Client: How does a nanobody grip a largely helical surface where exposed aromatic rings sit among charged side chains? The target is the protein phosphatase 2A regulatory B subunit from Trichophyton, possibly one domain of it.

Target sequence: MHKVKSLSMYHPQLAYCIVQFLEKDAALTEEVVLGLLRYWPKVNSTKEVMYLNEVEDIFEVMEPAEFVKVQEPLFHQLAKSVASPHFQVAERALYFWNNEYFCNLVGDNVEVILPIMFAPLYENSQGHWNRYVGCDTILI

Starting nanobody: QVQLVESGGGLVQAGGSLRLSCAASGFTVSNAASAWYRQAPGKEREWVAAIFSFGGEIKYADSVKGRFTISRDNAKNTVYLQMNSLKPEDTAVYYCYVLQRYQYWGQGTQVTVSA

This is the structural model for those sequences.
């Protein structure tokens, strides 16, 4: 388990296999997500974009019940990424709002997620945070 | 295949202007973030200007704010950098950059500003 988390960030084929495995066994979702958050890059912006890619792939297959278990720590990290001084990290994090399934999970859990995400979305949208493309849910 | 082809670089006197173009193929710039980076000899590549995909927000590095303008023409699938009031310090290879899920770089175009 430990080596799987570390290897996924350097091996796209392994990252893909992890997603396929989670699609078949959703019970491992929490462990995988918390592992990504534990080893989240703190200074390497290229690697952080790769972690954000993996997170989106996991969202695509994540059961809603598993999402509820991990949403707080996951969105605290996403908030930091949106607020990143590195353009490519902030952009990749904001791009999640173009993913329809992501938006549906957020909309179903807005009471938890909005307090976490409001400030970084407001700051990066210059007050237009409710105009995010690809999401019918307005985060008010 | 995604390709980014920069053009418009060259030699210009201080105080002059240049317009860089980045033509994209295999990729639609209207749905993506676009940026310009530059790398001067002996220095690390640095970010210059960007258009975010979300909301089309535009940001500039402090060193170019007020002098450079990034834009895009969705009909031509092209990103531009209008560079005015050029200084010798702006001498660098300028790289076009696009990002959605994956990042892509152009080959670079040389800009040289003589004193």
């Amino acid at each position: 388990m430990h080596k799987v988390k570390s290897l996924s960030m350097y091996h796209p084929q392994l990252a893909y296999c992890i997603v396929q495995f989670l699609e078949k066994d959703a019970a491992l979702t929490e462990e995988v997500v918390l592992g990504l958050l534990r080893y989240w890059p703190k200074v390497n912006s290229t690697k952080e974009v790769m972690y954000l890619n993996e997170v989106e792939d996991i969202f695509e297959v994540m059961e809603p019940a598993e999402f509820v278990k991990v949403q707080e720590p996951l969105f605290h990290q996403l908030a930091k990424s949106v607020a990143s001084p590195h353009f490519q990290v902030a952009e990749r994090a904001l791009y999640f709002w173009n993913n329809e399934y992501f938006c549906n999970l957020v909309g179903d859990n807005v009471e938890v997620i909005l307090p976490i995400m409001f400030a970084p979305l407001y700051e990066n949208s210059q007050g237009h945070w409710n105009r995010y493309v690809g999401c019918d849910t307005i985060l008010i | 295949q995604v390709q980014l082809v920069e053009s418009g670089g060259g030699l210009v006197q201080a105080g002059g202007s240049l317009r860089l173009s980045c033509a994209a193929s295999g990729f639609t710039v209207s749905n993506a973030a676009s940026a310009w980076y530059r790398q001067a000899p002996g220095k690390e590549r640095e970010w210059v200007a960007a258009i975010f995909s979300f909301g089309g927000e535009i940001k500039y590095a402090d060193s170019v704010k007020g002098r450079f303008t990034i834009s895009r023409d969705n009909a031509k699938n092209t990103v531009y950098l209008q560079m005015n009031s050029l200084k010798p310090e702006d001498t660098a290879v300028y790289y076009c950059y696009v990002l959605q899920r994956y990042q892509y770089w152009g080959q670079g175009t040389q800009v040289t500003v003589s004193a």

Consultant: It needs to cover the rings without burying charges that lack partners. All structures and binding effects here come from a computer model, not from measurement. Numbering runs sequentially along each chain, with no antibody scheme, and mutations are always in the binder.

Client: Take S53L/L99I first. In CDR2, S53 hydrogen-bonds to target E91 through both backbone and side chain. In CDR3, L99 rests against target Q88 and E91.

Consultant: The pair is predicted to be severely damaging, and no reliable binding pose emerges. Losing the serine hydroxyl may contribute, but the two effects cannot be separated.

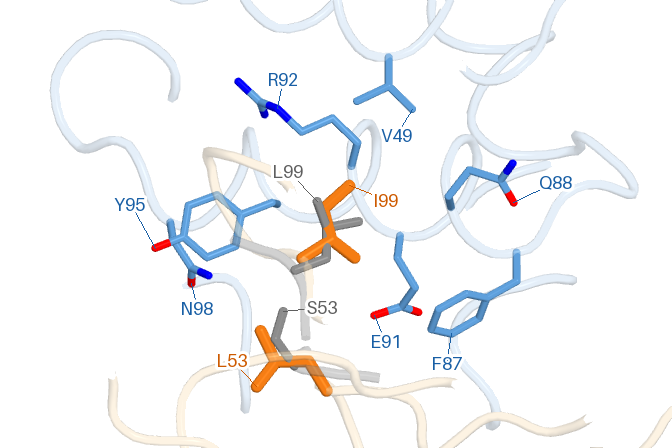
S53L/L99I near target Q88, E91 and Y95, with old side chains gray, new ones orange and target residues blue. Dashes in these pictures mark polar contacts in a single prediction; the description keeps to bonds found in a majority of the models.

Client: What about S53L/F54P? Besides the same serine, it replaces a ring lying against target R131 and Y132.

Consultant: This is predicted to bind far worse than the start, which remains the parent sequence. Its placement is uncertain; proline removes the ring and may distort CDR2.

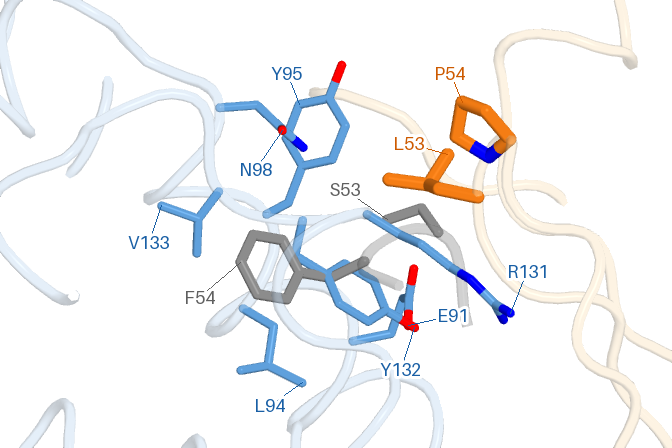
S53L/F54P near target E91, Y95, R131 and Y132.

Client: And F52R/S53L? Here the serine changes along with F52, which touches target F87, A90, E91 and L94.

Consultant: That is predicted to be advantageous and becomes the parent sequence. R52 still meets target F87, forms a salt bridge with E91 and hydrogen-bonds to the N124 backbone. L53 keeps the backbone bond to target E91 and reaches Y95, while binder R101 trades target N53 for E56. Since S53L also appears in both damaging pairs, arginine plausibly compensates by giving target E91 a new polar partner.

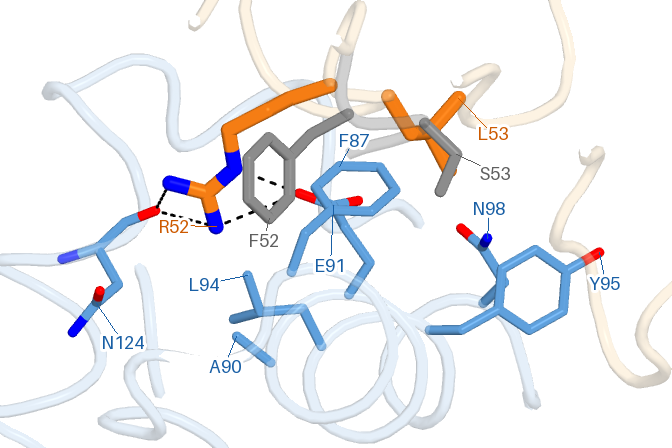
F52R/S53L with target F87, E91, Y95 and N124.

Client: R52K/L53G then alters both the arginine bridging to target E91 and the leucine against target Y95.

Consultant: It is predicted to bind much worse than the new parent sequence, with no dependable pose. Lysine may not reproduce arginine's hydrogen bonds, and glycine leaves nothing to cover the tyrosine.

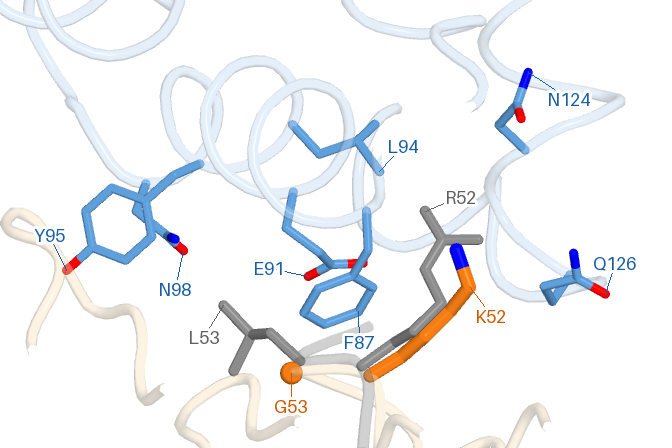
R52K/L53G with target E91, Y95 and N124.

Client: How does E57R/L99F fare? Binder E57 touches target Q126, and L99 now contacts target Q88, E91 and R92.

Consultant: The combination is predicted to be highly damaging. The contacts are unresolved, so either charge reversal or crowding by the ring could be responsible.

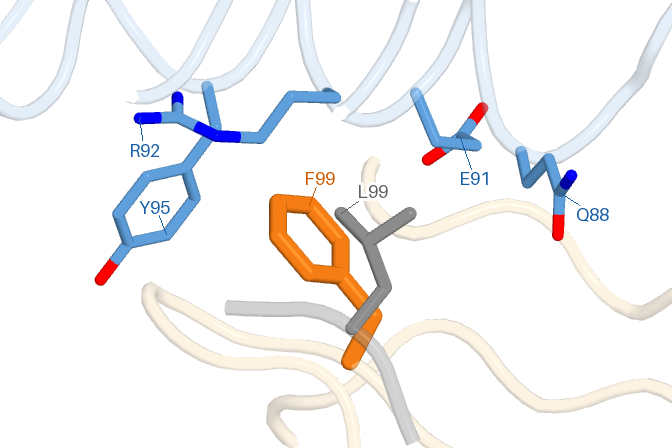
L99F beside target Q88, E91 and R92.

Client: In S34M/Q100G, the CDR1 serine only grazes target F87, while the CDR3 glutamine leans on target Y95.

Consultant: This variant is predicted to bind better, and both mutations carry forward. M34 has no persistent target contact, and G100 only brushes target R92 and Y95. Binder F54 shifts from target L94 to N98. These contacts do not explain the gain, though internal packing or loop flexibility might.

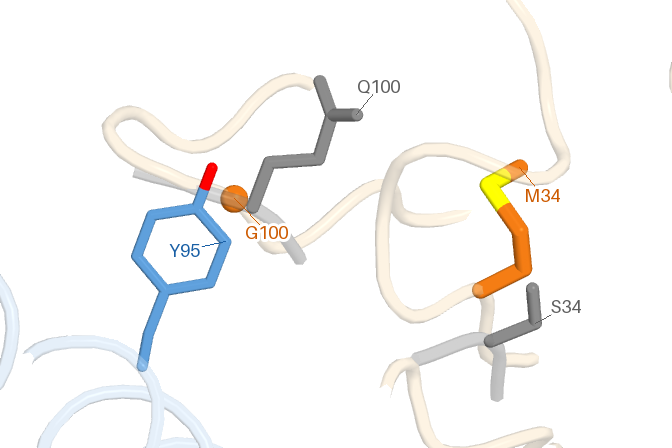
S34M/Q100G with target Y95.

Client: R52F/G100Y puts rings in place of that glycine and of the arginine bonded to target E91 and N124.

Consultant: Much worse binding is predicted, and the model cannot place the nanobody with confidence. Phenylalanine cannot form the salt bridge, and tyrosine may hinder a loop shape that glycine allows.

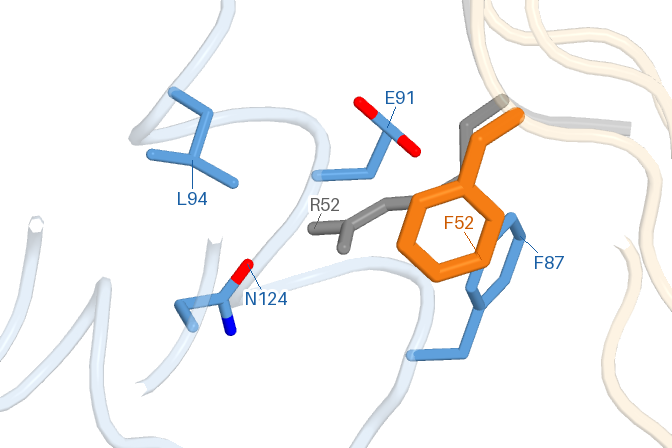
R52F near target F87, E91 and N124.

Client: What of F54L/L99I? F54 currently contacts target N98, R131 and Y132, and L99 still meets target Q88, E91 and R92.

Consultant: Together they are predicted to be advantageous, giving a new parent sequence. L54 settles against target H128 and Y132, and I99 adds target F87 to leucine's contacts. Binder R101 gains a hydrogen bond to the target N53 backbone but loses a salt bridge to E60. A closer nonpolar fit is plausible, although neither mutation earns the credit alone, and L99I is also part of the first round's damaging pair.

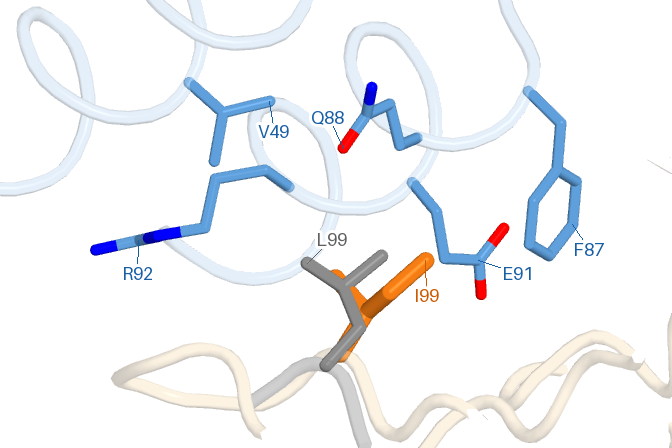
L99I among target F87, Q88, E91 and R92.

Client: Consider L53I/Q103K. L53 touches target Y95 and bonds to E91 through its backbone; binder Q103 touches target V49 and hydrogen-bonds to target N53.

Consultant: This round is predicted to be strongly damaging and yields no trustworthy pose. Branching near the backbone may fit poorly in CDR2, or lysine may fail to replace the amide's hydrogen bond.

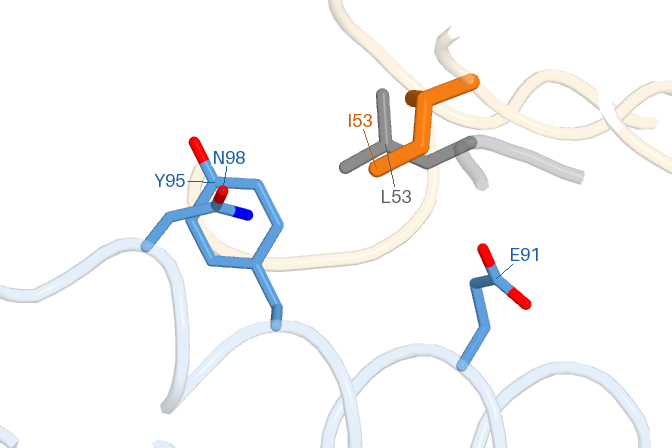
L53I laid onto the earlier design's pose, near target E91, Y95 and N98.

Client: A33N/E57H changes a CDR1 alanine against target E91 and the glutamate against target Q126.

Consultant: The variant is predicted to bind far worse. Its arrangement is unclear, but asparagine could be too large for the space alanine occupies.

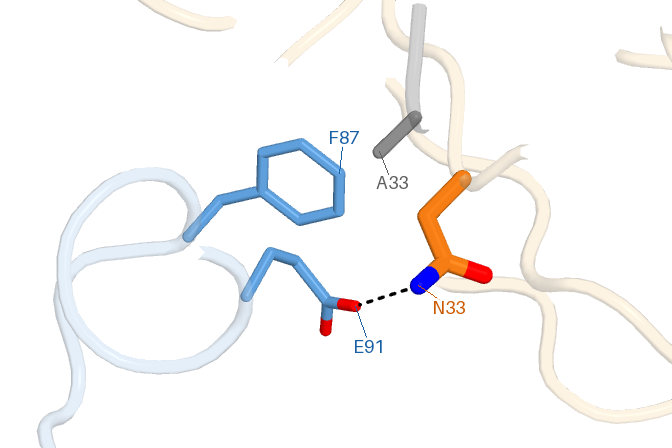
A33N beside target F87 and E91.

Client: And L53V/I99A? The leucine covers target Y95, while the isoleucine spans target F87, Q88, E91 and R92.

Consultant: Shortening both is predicted to be very damaging. No convincing complex results, perhaps because the smaller side chains no longer reach the target's rings.

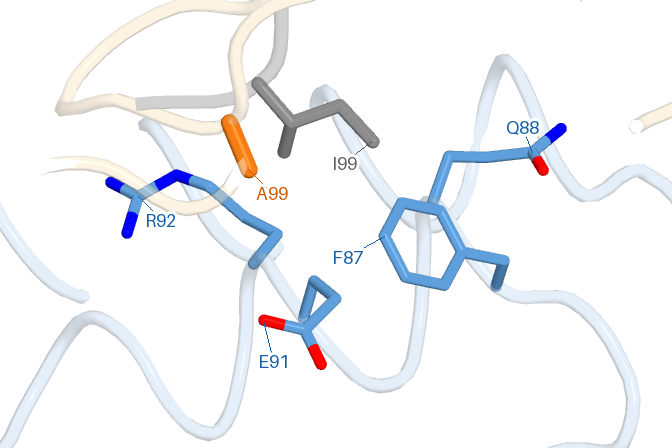
I99A with target F87, Q88, E91 and R92.

Client: E57W/R101E alters the contact with target Q126 and a CDR3 arginine. That arginine forms salt bridges with target E56 and D57 and hydrogen-bonds to the N53 backbone, though it lies near positive target R92.

Consultant: Predicted binding is far worse, with no settled pose. Glutamate facing two target carboxylates would probably be repelled, although tryptophan may add its own cost.

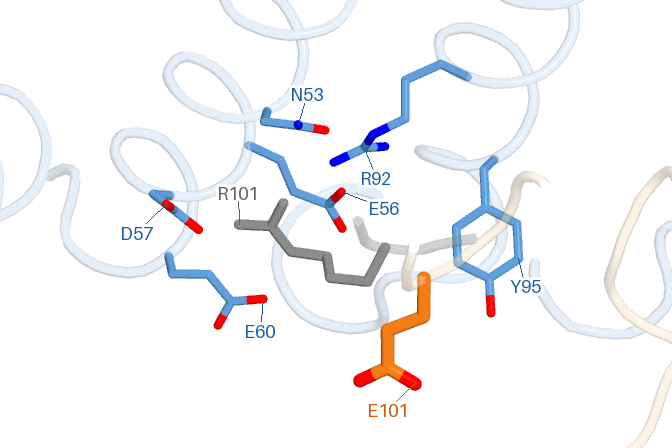
R101E near target N53, E56, D57 and R92.

Client: What happens with E57K/R101I, replacing the same partners of target Q126 and the acidic pair?

Consultant: It too is predicted to be severely damaging, and its geometry is uncertain. Both replacements of R101 remove the salt bridges, suggesting that the positive charge matters, but binder E57 changes each time as well.

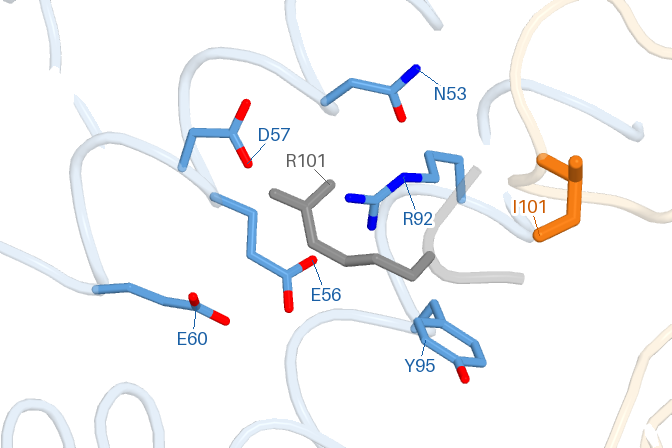
R101I laid onto the earlier design's pose, near target E56, D57 and R92.

Client: In N31L/Q103H, the CDR1 asparagine hardly reaches target Y95, and the glutamine contacts target V49 and N53.

Consultant: This is predicted to bind much worse, without a reliable structure to interpret. Both rounds that replace Q103 fare badly, hinting that its amide is useful, though neither isolates it.

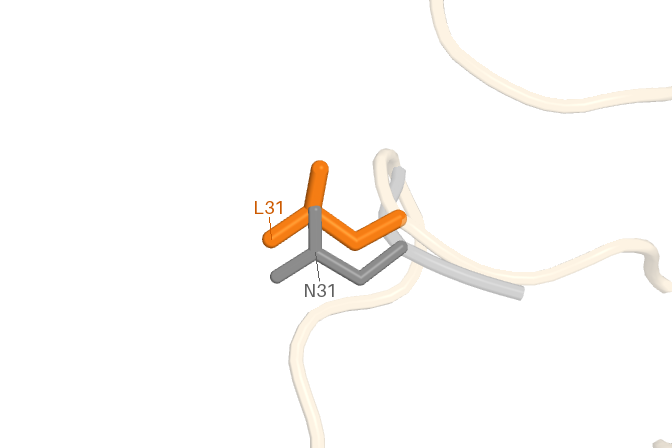
N31L laid onto the earlier design's pose, with no target residue close enough to be drawn.

Client: How about L54F/G100K? L54 lies against target H128 and Y132, and G100 skims target R92 and Y95.

Consultant: The pair is predicted to be highly damaging. F54 contacts target R131 and Y132 but not H128, and K100 rests on target Y95. Phenylalanine is present in earlier parent sequences, so lysine's charge near target R92, or the loss of glycine, may share the blame.

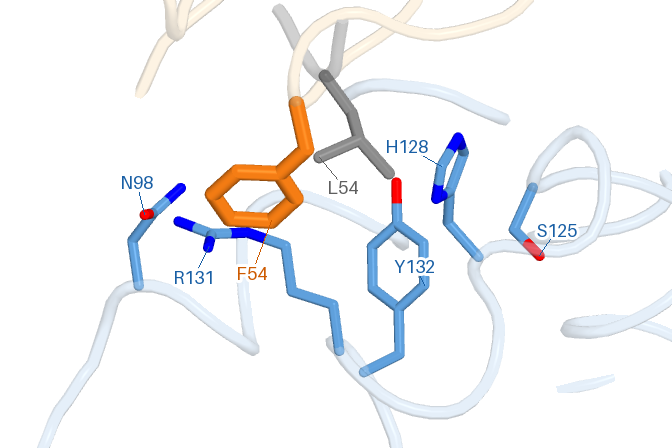
L54F beside target H128, R131 and Y132.

Client: And R52K/I99L? R52 engages target F87, E91 and N124; I99 touches target F87, Q88, E91 and R92.

Consultant: Conservative as it looks, it is predicted to bind far worse. K52 keeps the salt bridge but loses the bond to the target N124 backbone, and L99 loses target F87 and R92. Preserving charge and hydrophobicity is apparently not enough without matching shape.

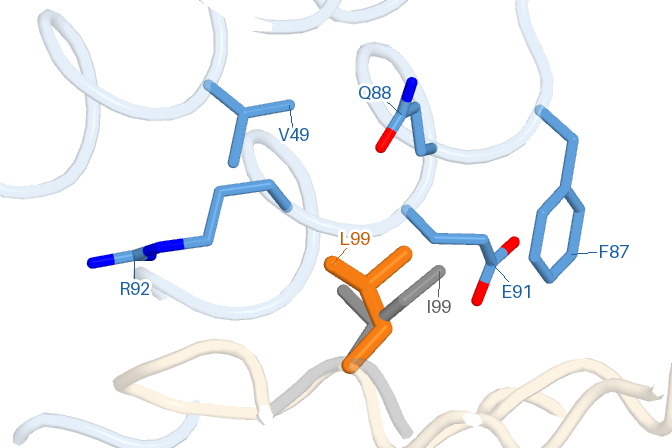
I99L with target F87, Q88, E91 and R92.

Client: Which design comes out best overall?

Consultant: The one carrying S34M/F52R/S53L/F54L/L99I/Q100G. It is predicted to bind far better than the start, with moderate confidence in the modelled interface.

Final nanobody: QVQLVESGGGLVQAGGSLRLSCAASGFTVSNAAMAWYRQAPGKEREWVAAIRLLGGEIKYADSVKGRFTISRDNAKNTVYLQMNSLKPEDTAVYYCYVIGRYQYWGQGTQVTVSA

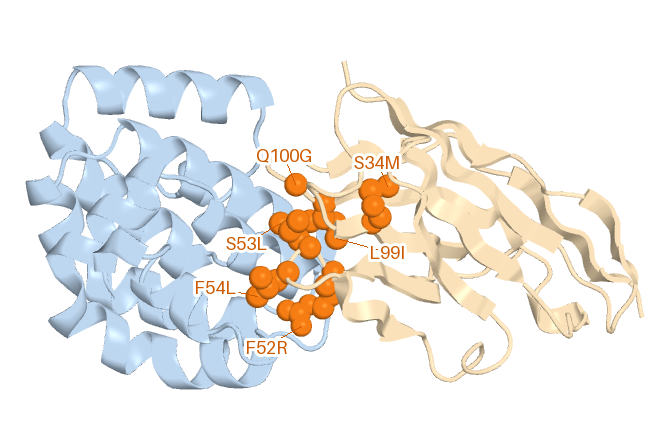
The whole final complex, with the target pale blue, the binder pale orange and side chains that differ from the start as orange spheres.

Client: So what does this target want from a binder?

Consultant: The predictions favor pairing its acids while covering the neighboring rings. In CDR2, that means arginine at 52 for target E91 and the N124 backbone, leucine at 53 for target Y95, and leucine at 54 for target H128 and Y132. In CDR3, they favor isoleucine at 99 against target F87, glycine at 100, arginine at 101 for target E56 and D57, and glutamine at 103 for target N53. Binder Y97 and Y102, never varied, add hydrogen bonds to target Q88 and D57, respectively.

Every round changes two residues, so these individual preferences are inferences. With that limit, the predictions argue against replacing either arginine, trimming binder positions 53 and 99, enlarging 33 or 100, or exchanging binder E57 for a basic or aromatic residue.